Researcher: The target is a thioredoxin family protein from Sutterella, and the sequence here may be only one domain of it: MSDSRAILELTRRIASGSPVFLFFSGSWCGACRAMKPLFLSAAKNHSARAEFAVADIEEATYLAADCGVSSLPAIVFFKGGEDVDMLAGRFAAGELEAFITRMLA
The starting design is an antibody Fv, heavy chain then light chain: VH: EVQLVESGGGLVKPGGSLRLSCAASGFTISDYWMSWVRQTPEKRLEWVATIGYLKGRTYFPDSVQGRFTISRDNAKNSLYLQMNSLRAEDTAVYYCARDGLRGYGGGLDSWGQGTTVTVSS VL: DIVMTQTPLSLSVTPGQPASISCKSSQSLLNGFGLNNLNWYLQKPGQSPQLLIYLASKRASGVPDRFSGSGSGTDFTLKISRVEAEDVGVYYCLQSLGQRLTFGGGTKVEIK

Here is the predicted structure of the unmutated complex.
Amino acid sequence: MSDSRAILELTRRIASGSPVFLFFSGSWCGACRAMKPLFLSAAKNHSARAEFAVADIEEATYLAADCGVSSLPAIVFFKGGEDVDMLAGRFAAGELEAFITRMLA
Amino acid sequence: EVQLVESGGGLVKPGGSLRLSCAASGFTISDYWMSWVRQTPEKRLEWVATIGYLKGRTYFPDSVQGRFTISRDNAKNSLYLQMNSLRAEDTAVYYCARDGLRGYGGGLDSWGQGTTVTVSS
Amino acid sequence: DIVMTQTPLSLSVTPGQPASISCKSSQSLLNGFGLNNLNWYLQKPGQSPQLLIYLASKRASGVPDRFSGSGSGTDFTLKISRVEAEDVGVYYCLQSLGQRLTFGGGTKVEIK
Repeated sequence: MSDSRAILELTRRIASGSPVFLFFSGSWCGACRAMKPLFLSAAKNHSARAEFAVADIEEATYLAADCGVSSLPAIVFFKGGEDVDMLAGRFAAGELEAFITRMLA
Repeated sequence: EVQLVESGGGLVKPGGSLRLSCAASGFTISDYWMSWVRQTPEKRLEWVATIGYLKGRTYFPDSVQGRFTISRDNAKNSLYLQMNSLRAEDTAVYYCARDGLRGYGGGLDSWGQGTTVTVSS
Repeated sequence: DIVMTQTPLSLSVTPGQPASISCKSSQSLLNGFGLNNLNWYLQKPGQSPQLLIYLASKRASGVPDRFSGSGSGTDFTLKISRVEAEDVGVYYCLQSLGQRLTFGGGTKVEIK
């Protein structure tokens, strides 16, 4: 129930149109463990311009389905209540920065 | 208290149409994935429609695709199932269900009492 | 379509004894996230179905510890460690892979 409340509140912020980068992760996912520090580091640098959130896939499967995510890891950018684009799989820090810059342009 | 109340069932001839309604209370319907599931006279459970919350995408099994539509009215906190071109095999009790564990599929944790649809010549 | 096969069709159990219900799918229920899209429901006499187990092995809120789910891929089991009178009804498994839902045919559980 408590994890479901966090996803509910995130979904409401997305629906309100706020810019959100959402990292879909699973505790058992090796690539997720490797990529998550890059995501969190980028969040520190860009948090004034968008919300950066991490979702456990066991609590976010329907949200992932709703925006076309089929494997982990994935980062989806939402703006205006719409999933705009995604960065899927392993990525380098430069790829992540380019993605964030492009979405916030 | 979460409640779901279905209505609109009845007797209809093959080829006919019905619109089922589901009034929700105790939660905001647009915050959840919502589904219709039917139970046949043989007691089989069959999924018939789902609507998502973010974009409102809809999903149907092949057996009803193109004949049924699902929608919601957020102002009335209600879910609808429009059933067209009805067939005898559509005879069932129709349940409205909420996915209360919104992070995974098929976690239908709240169900209404059902409304009966009978398709018979 | 994914076919879900439940066995047995019915089960008559002495109170306090264990029960086991099998559900098999025609294809793997693991999704691209590595999660098993298999749930278990109980429909008690005169009631709507209620969720017991999700993601193959996780208990829904308020479900007693005597219910447990296990399995992966195509073979899944629901176990009741000690059947009580309130556990009578029809049990259904449900697959939800790809946002398409298919129920098993049901297993009726009664008390001897």
Where on the target does it sit?

Modeller: On a surface built mostly from helix residues, including L8, R12 and the run from I57 to D66, with loop residues W28 and V69 to L72 on one side and strand residues F78, E82 and D83 on another. It mixes greasy patches with charge: R12 is positive, while E58, D66, E82 and D83 are negative. Heavy D31 pairs with target R12, heavy K55 with target E82 and D83, and light K58 with target E58. Heavy L54 and light F33 cover greasy ground. Numbering runs straight along each chain, not by an antibody scheme. All of this, structures and binding outcomes alike, is computed; none of it has been measured in a laboratory.

Researcher: The first candidate is heavy K55Y/G105M. Is it predicted to be a poorer binder than the reference, which for now is the starting design?

Modeller: No, a better binder is predicted, so it becomes the reference. Heavy K55 makes salt bridges to target E82 and D83. Y55 gives those up but lies against D66, E82 and D83, and its side chain hydrogen-bonds to D83. At 105, glycine only grazes target Y62, whereas methionine rests on it. The likely reason is added contact area from two larger side chains, though the swaps come together and can't be credited separately.

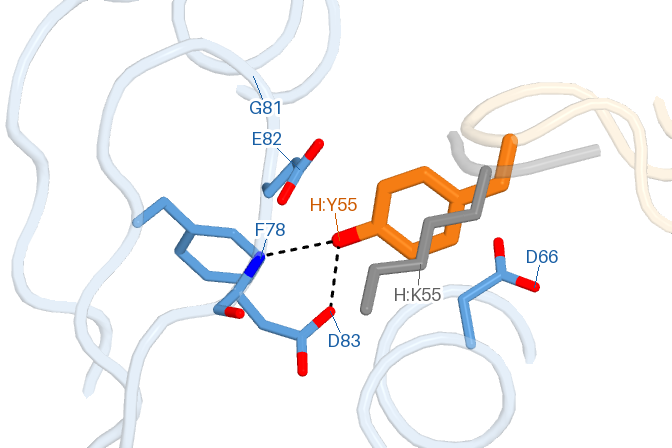
Heavy K55Y beside target D66, F78, G81, E82 and D83, with the old side chain in gray, the new one in orange and the target's residues in blue. Here and below, any dashes link polar atoms that lie close in one sampled model; the discussion ignores those that don't recur across predictions.

Researcher: Next, heavy D99N/R102D. Would it be a stronger or a weaker candidate?

Modeller: Stronger, by the prediction, and both swaps are carried forward. Heavy D99 both hydrogen-bonds to target Y62 and packs against it; N99 keeps only the packing. Heavy R102 leans on target L8, while D102 hydrogen-bonds to target S4. Perhaps a short polar side chain suits S4 better than a long charged one suits greasy L8, but the pair isn't separated.

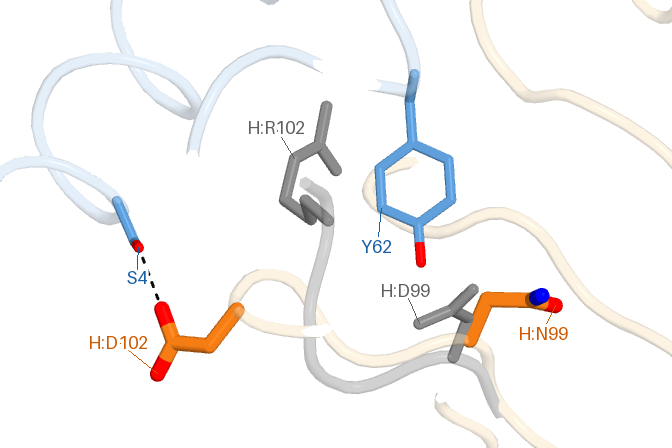
Heavy R102D and D99N near target S4 and Y62, with the old binder laid onto the new pose.

Researcher: Then heavy Y53G with light G98N. A weaker or a stronger partner for the target?

Modeller: Stronger, the model suggests, so this is the new reference. Heavy Y53 packs against target T11, and G53 has no side chain to do so, merely coming near D66. Light 98 has no lasting contact before or after. Around them, heavy L54 picks up target L63 and F78, and heavy R57 gains a salt bridge to D66, while heavy W33 lets go of A65 and D66. One inference is that losing the bulky ring lets neighbouring residues settle differently.

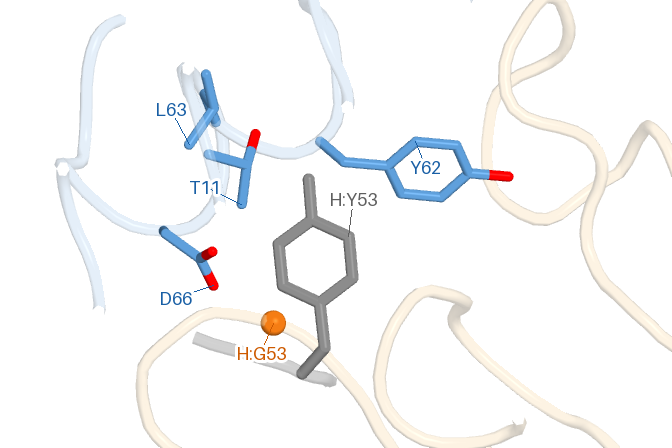
Heavy Y53G, drawn with target T11, Y62, L63 and D66.

Researcher: Heavy Y55D with light L35I. Tag it: better, worse or tie?

Modeller: Worse, and by a wide margin in the prediction; the reference stays put. Heavy Y55 sits against target D66 and E82 and hydrogen-bonds to D83. An aspartate there would bring negative charge to an acidic patch, so repulsion is a plausible cause. Light L35 packs on target W28 and E58, and isoleucine is a greasy side chain of similar size. The model finds no reliable placement for this candidate, so its new contacts can't be read.

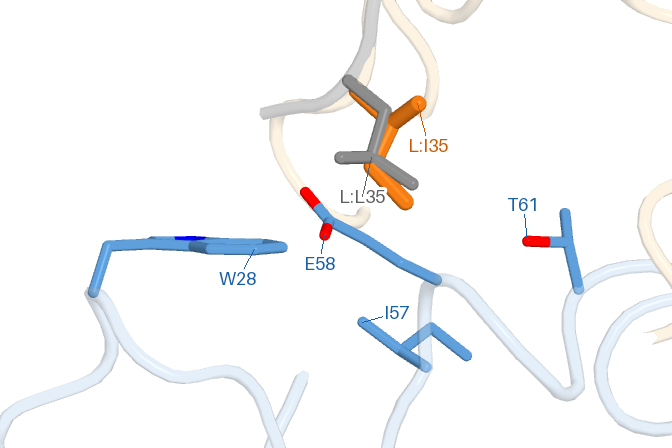
Light L35I, with target W28, I57, E58 and T61.

Researcher: Heavy G103Y with light N31D. Is this predicted to be a poorer binder than the reference?

Modeller: No, a better one, and it takes over as the reference. The contacts don't really explain why. Neither new side chain holds on to the target, and heavy 103 loses its backbone hydrogen bond to target Y62. Elsewhere, heavy W33 regains A65, heavy L54 regains D66 and heavy Y104 now packs on E58, but heavy R57 loses its salt bridge to D66, heavy L101 loses S4 and light F33 loses A64.

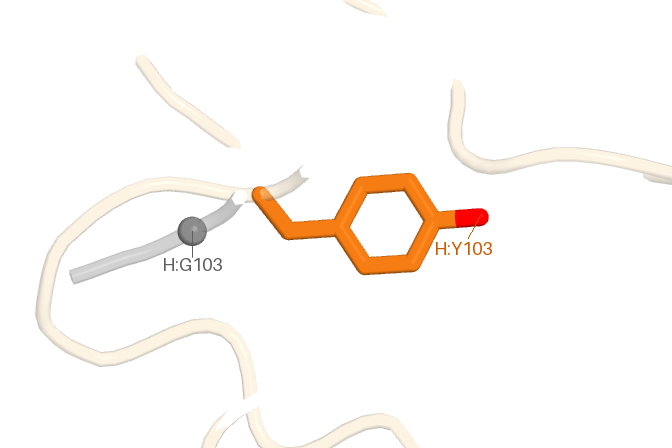
Heavy G103Y, with no target residue close enough to be drawn.

Researcher: Now heavy D31N/G100L/Y104R together with light F33M. Stronger or weaker?

Modeller: Much weaker, according to the prediction, and the reference is unchanged. Heavy D31 pairs with target R12, and asparagine has no charge to offer it. Heavy G100 only grazes target Y62. Heavy Y104 packs on E58 and T61, and light F33 fills a greasy stretch from I57 to V69 and L72. With no trustworthy pose for the candidate, the lost charge at 31 is a reasonable suspect, not a proven one among four swaps.

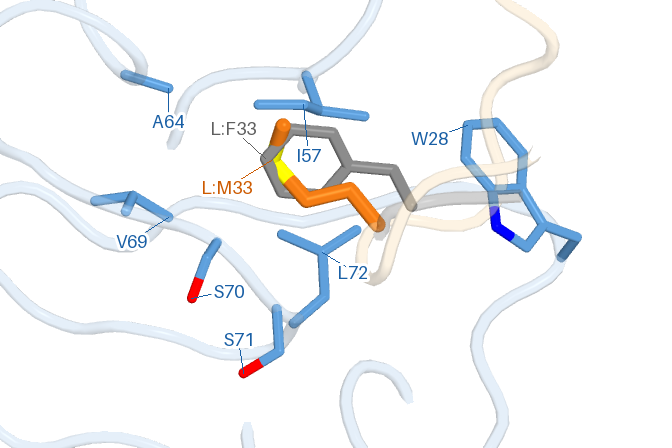
Light F33M, with target W28, I57, A64, V69, S70, S71 and L72.

Researcher: Light G34K/L101Y. Does it look like a weaker or a stronger partner?

Modeller: Apparently neither; the two are predicted to be about equal, and the reference stays. Neither position has a lasting contact with the target, before or after. That fits the result: side chains that don't reach the target have little direct say in binding.

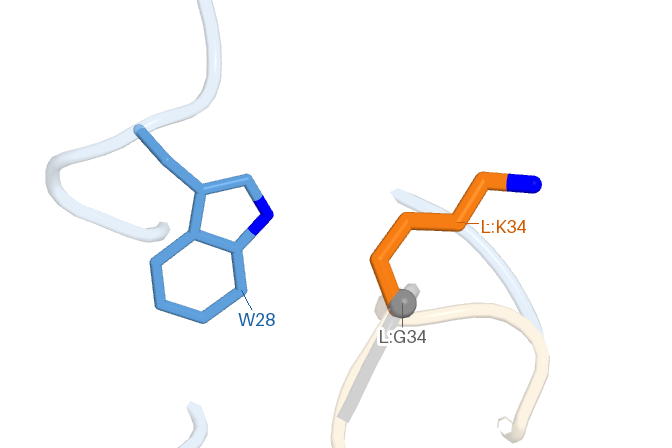
Light G34K, with target W28.

Researcher: Heavy T28S/W33R/Y55W/N99I. Better, worse or tie?

Modeller: Worse, by a large predicted margin, so the reference holds. Heavy R33 keeps target Y62 and gains a salt bridge to D66, but drops A65. Heavy W55 packs on D66 and F78 and bonds to the backbone of G81, yet loses E82 and D83. Heavy I99 no longer holds Y62, and S28 gives up a marginal touch on R12. A likely factor is that tryptophan, though aromatic, doesn't replace what Y55 does at D83. The four swaps aren't separated.

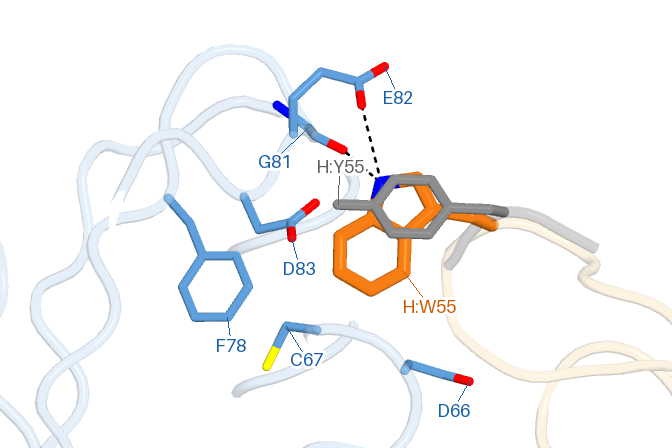
Heavy Y55W, with target D66, C67, F78, G81, E82 and D83.

Researcher: Heavy G56A with light L101Y. Is it predicted to be a poorer binder?

Modeller: No, an equivalent one, and the reference doesn't move. Heavy 56 has no lasting target contact as glycine or as alanine, and the same is true of light 101 as leucine or tyrosine. Small changes away from the contact surface would be expected to matter little.

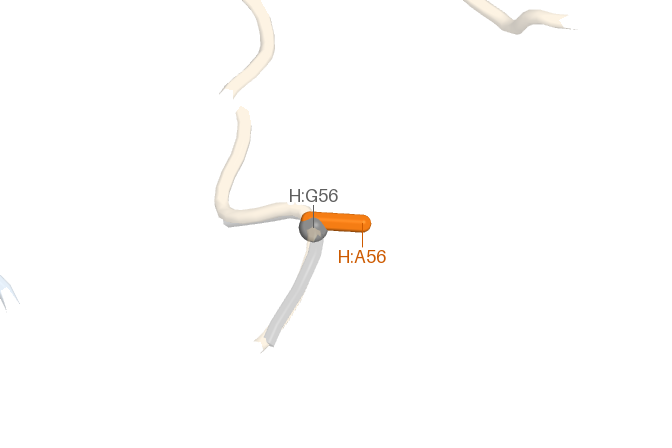
Heavy G56A, with no target residue close enough to be drawn.

Researcher: Heavy G107R with light K58R. A stronger or a weaker candidate?

Modeller: Far weaker, as modelled, and the reference remains. Light R58 keeps the salt bridge to target E58, as its matching charge would suggest. Heavy G107 just brushes target Y62, and R107 finds no steady partner. Heavy W33 loses A65, and heavy D102 trades its hydrogen bond with S4 for packing on E59. Suspicion falls on the bulky arginine at 107, though the contacts alone don't account for so large a drop.

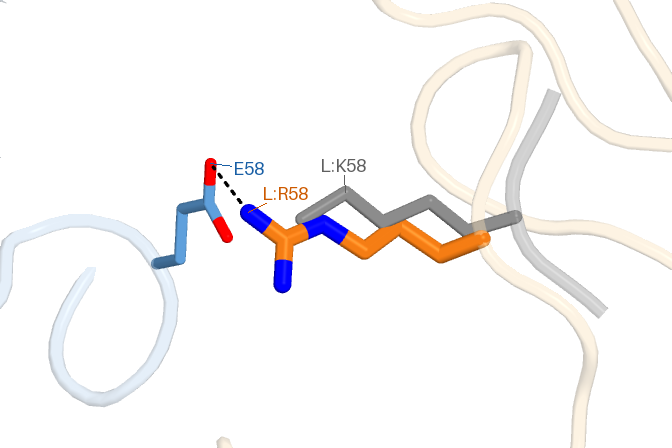
Light K58R, with target E58.

Researcher: Heavy D31E/G53Y/Y55S/M105R. Weaker or stronger?

Modeller: Weaker, and strongly so in the prediction; the reference is kept. Heavy E31 still pairs with target R12 but no longer packs on L8. Heavy Y53 is back against T11. Heavy S55 bonds to D66 and gives up E82 and D83, and heavy R105 only grazes T61 and Y62, where M105 packs on Y62. Lost reach at 55 probably contributes, since serine is far smaller than tyrosine, but four swaps share the result.

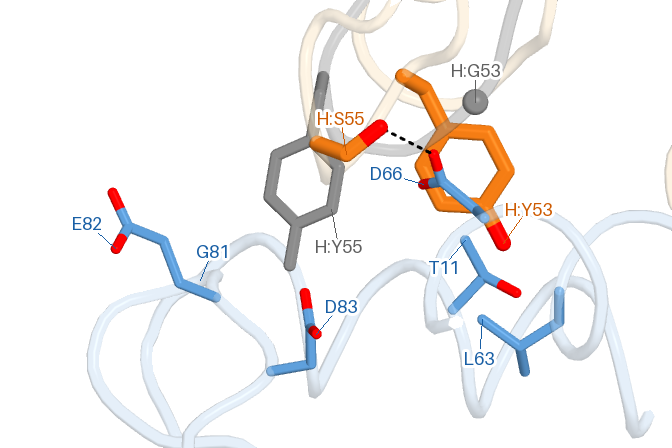
Heavy Y55S and G53Y, with target T11, L63, D66, G81, E82 and D83.

Researcher: Heavy L54H with light Q99Y. Better, worse or tie?

Modeller: Worse, again by a large predicted margin, with no change of reference. Heavy L54 nestles among target I14, A15, D66 and F78, and light Q99 packs on A65. Histidine is more polar than leucine, which probably suits that greasy pocket poorly. The candidate has no dependable pose, so neither swap can be singled out.

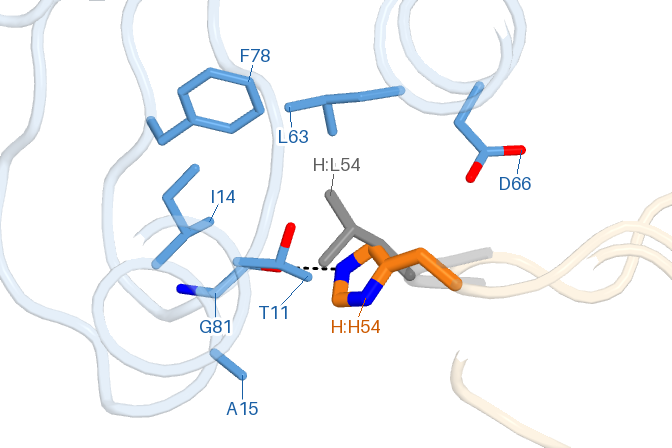
Heavy L54H, with target T11, I14, A15, L63, D66, F78 and G81.

Researcher: Heavy G52A/G56A with light S61D/L101Y. Is a poorer binder predicted?

Modeller: No, a better one, and all four swaps join the reference. The visible contacts hardly explain it. Heavy 52 stays at the edge of target D66, heavy 56 and light 61 touch nothing steadily, and light Y101 just reaches Y62. Heavy L54 even loses its backbone hydrogen bond to D66. Heavy G56A with light L101Y is predicted to be neutral, so the gain seems to need heavy G52A, light S61D or the combination.

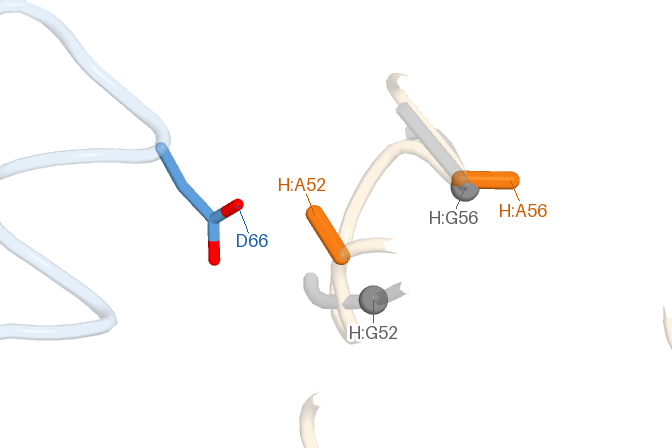
Heavy G52A and G56A, with target D66.

Researcher: Heavy Y55S/L101P/M105K with light F33V. Stronger or weaker?

Modeller: Weaker, the prediction says, and the reference stands. Heavy S55 again swaps E82 and D83 for D66. Heavy P101 lets go of target L8, K105 only skims T61 and Y62, and heavy Y104 loses E58, T61 and Y62. Light V33 keeps every contact F33 has. Heavy W33 and L54 gain a little, but the smaller side chain at 55 plausibly costs more. The bundle leaves that unproven.

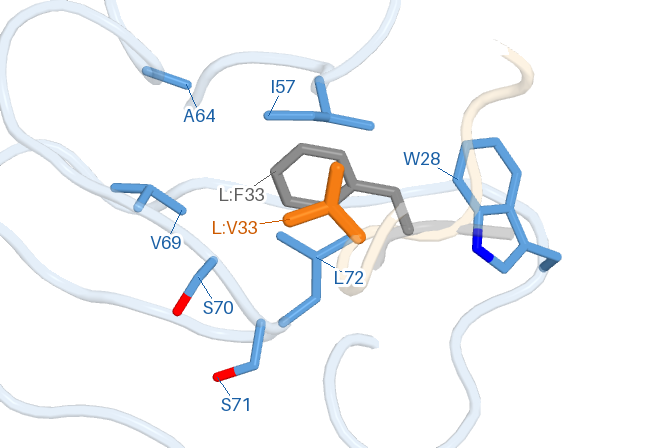
Light F33V, with target W28, I57, A64, V69, S70, S71 and L72.

Researcher: Heavy N99R/D102N. A weaker or a stronger partner?

Modeller: Much weaker, it appears from the prediction, so the reference stays. Heavy R99 still packs on target Y62 and adds a backbone hydrogen bond to it, and N102 keeps the bond to S4. The losses are nearby: heavy W33 lets go of D66, and heavy G106 loses its backbone bond to Y62. A long, charged arginine may disturb its neighbours, though D102N can't be ruled out.

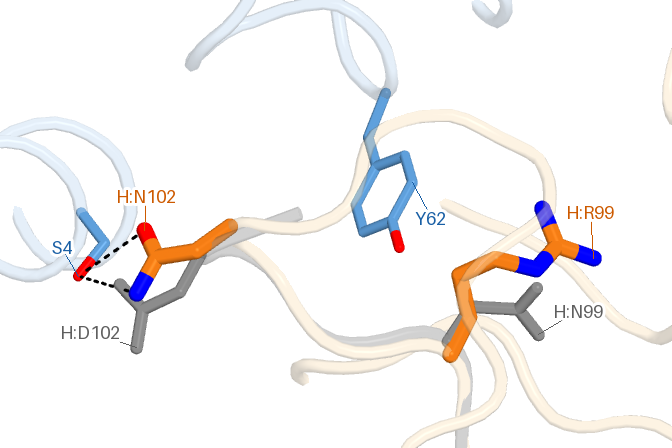
Heavy N99R and D102N, with target S4 and Y62.

Researcher: So which design is the overall best?

Modeller: The one that brought in heavy G52A/G56A and light S61D/L101Y, on top of the earlier gains. It is predicted to be far better than the starting design, with a confident modelled interface: VH: EVQLVESGGGLVKPGGSLRLSCAASGFTISDYWMSWVRQTPEKRLEWVATIAGLYARTYFPDSVQGRFTISRDNAKNSLYLQMNSLRAEDTAVYYCARNGLDYYMGGLDSWGQGTTVTVSS VL: DIVMTQTPLSLSVTPGQPASISCKSSQSLLDGFGLNNLNWYLQKPGQSPQLLIYLASKRADGVPDRFSGSGSGTDFTLKISRVEAEDVGVYYCLQSLNQRYTFGGGTKVEIK

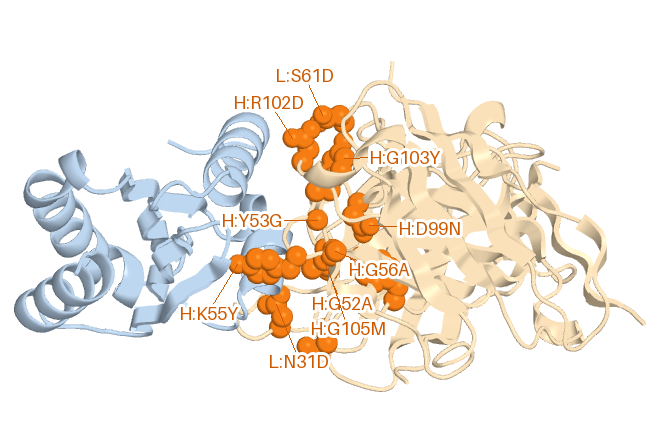
The whole final complex, with the target in pale blue, the binder in pale orange and the side chains that differ from the start as orange spheres.

Researcher: What does this target want from a binder?

Modeller: The predictions favor tyrosine at heavy 55, facing D66, E82 and D83. Candidates with aspartate, tryptophan or serine there all fall behind, though always alongside other swaps. Heavy 54 wants a greasy side chain such as leucine for I14 and A15, and heavy W33 is worth keeping over Y62, A65 and D66. Heavy D31 answers R12; glutamate keeps that salt bridge, but its candidate still fares badly.

In the heavy chain's third loop, asparagine at 99 and methionine at 105 suit Y62, and aspartate at 102 suits S4. Isoleucine or arginine at 99, and arginine or lysine at 105, appear only in losing bundles. On the light chain, keep F33 and L35 on the greasy side near W28, and a positive charge at 58 for E58.

Avoid adding negative charge near E82 and D83, and be wary of bulk at heavy G100 and G107. Heavy 53 seems happier as glycine than tyrosine. Heavy 56 and light 34 and 101 look tolerant, so they offer room for change but little direct grip. Most of these lessons come from swaps made together, so each is best tested alone.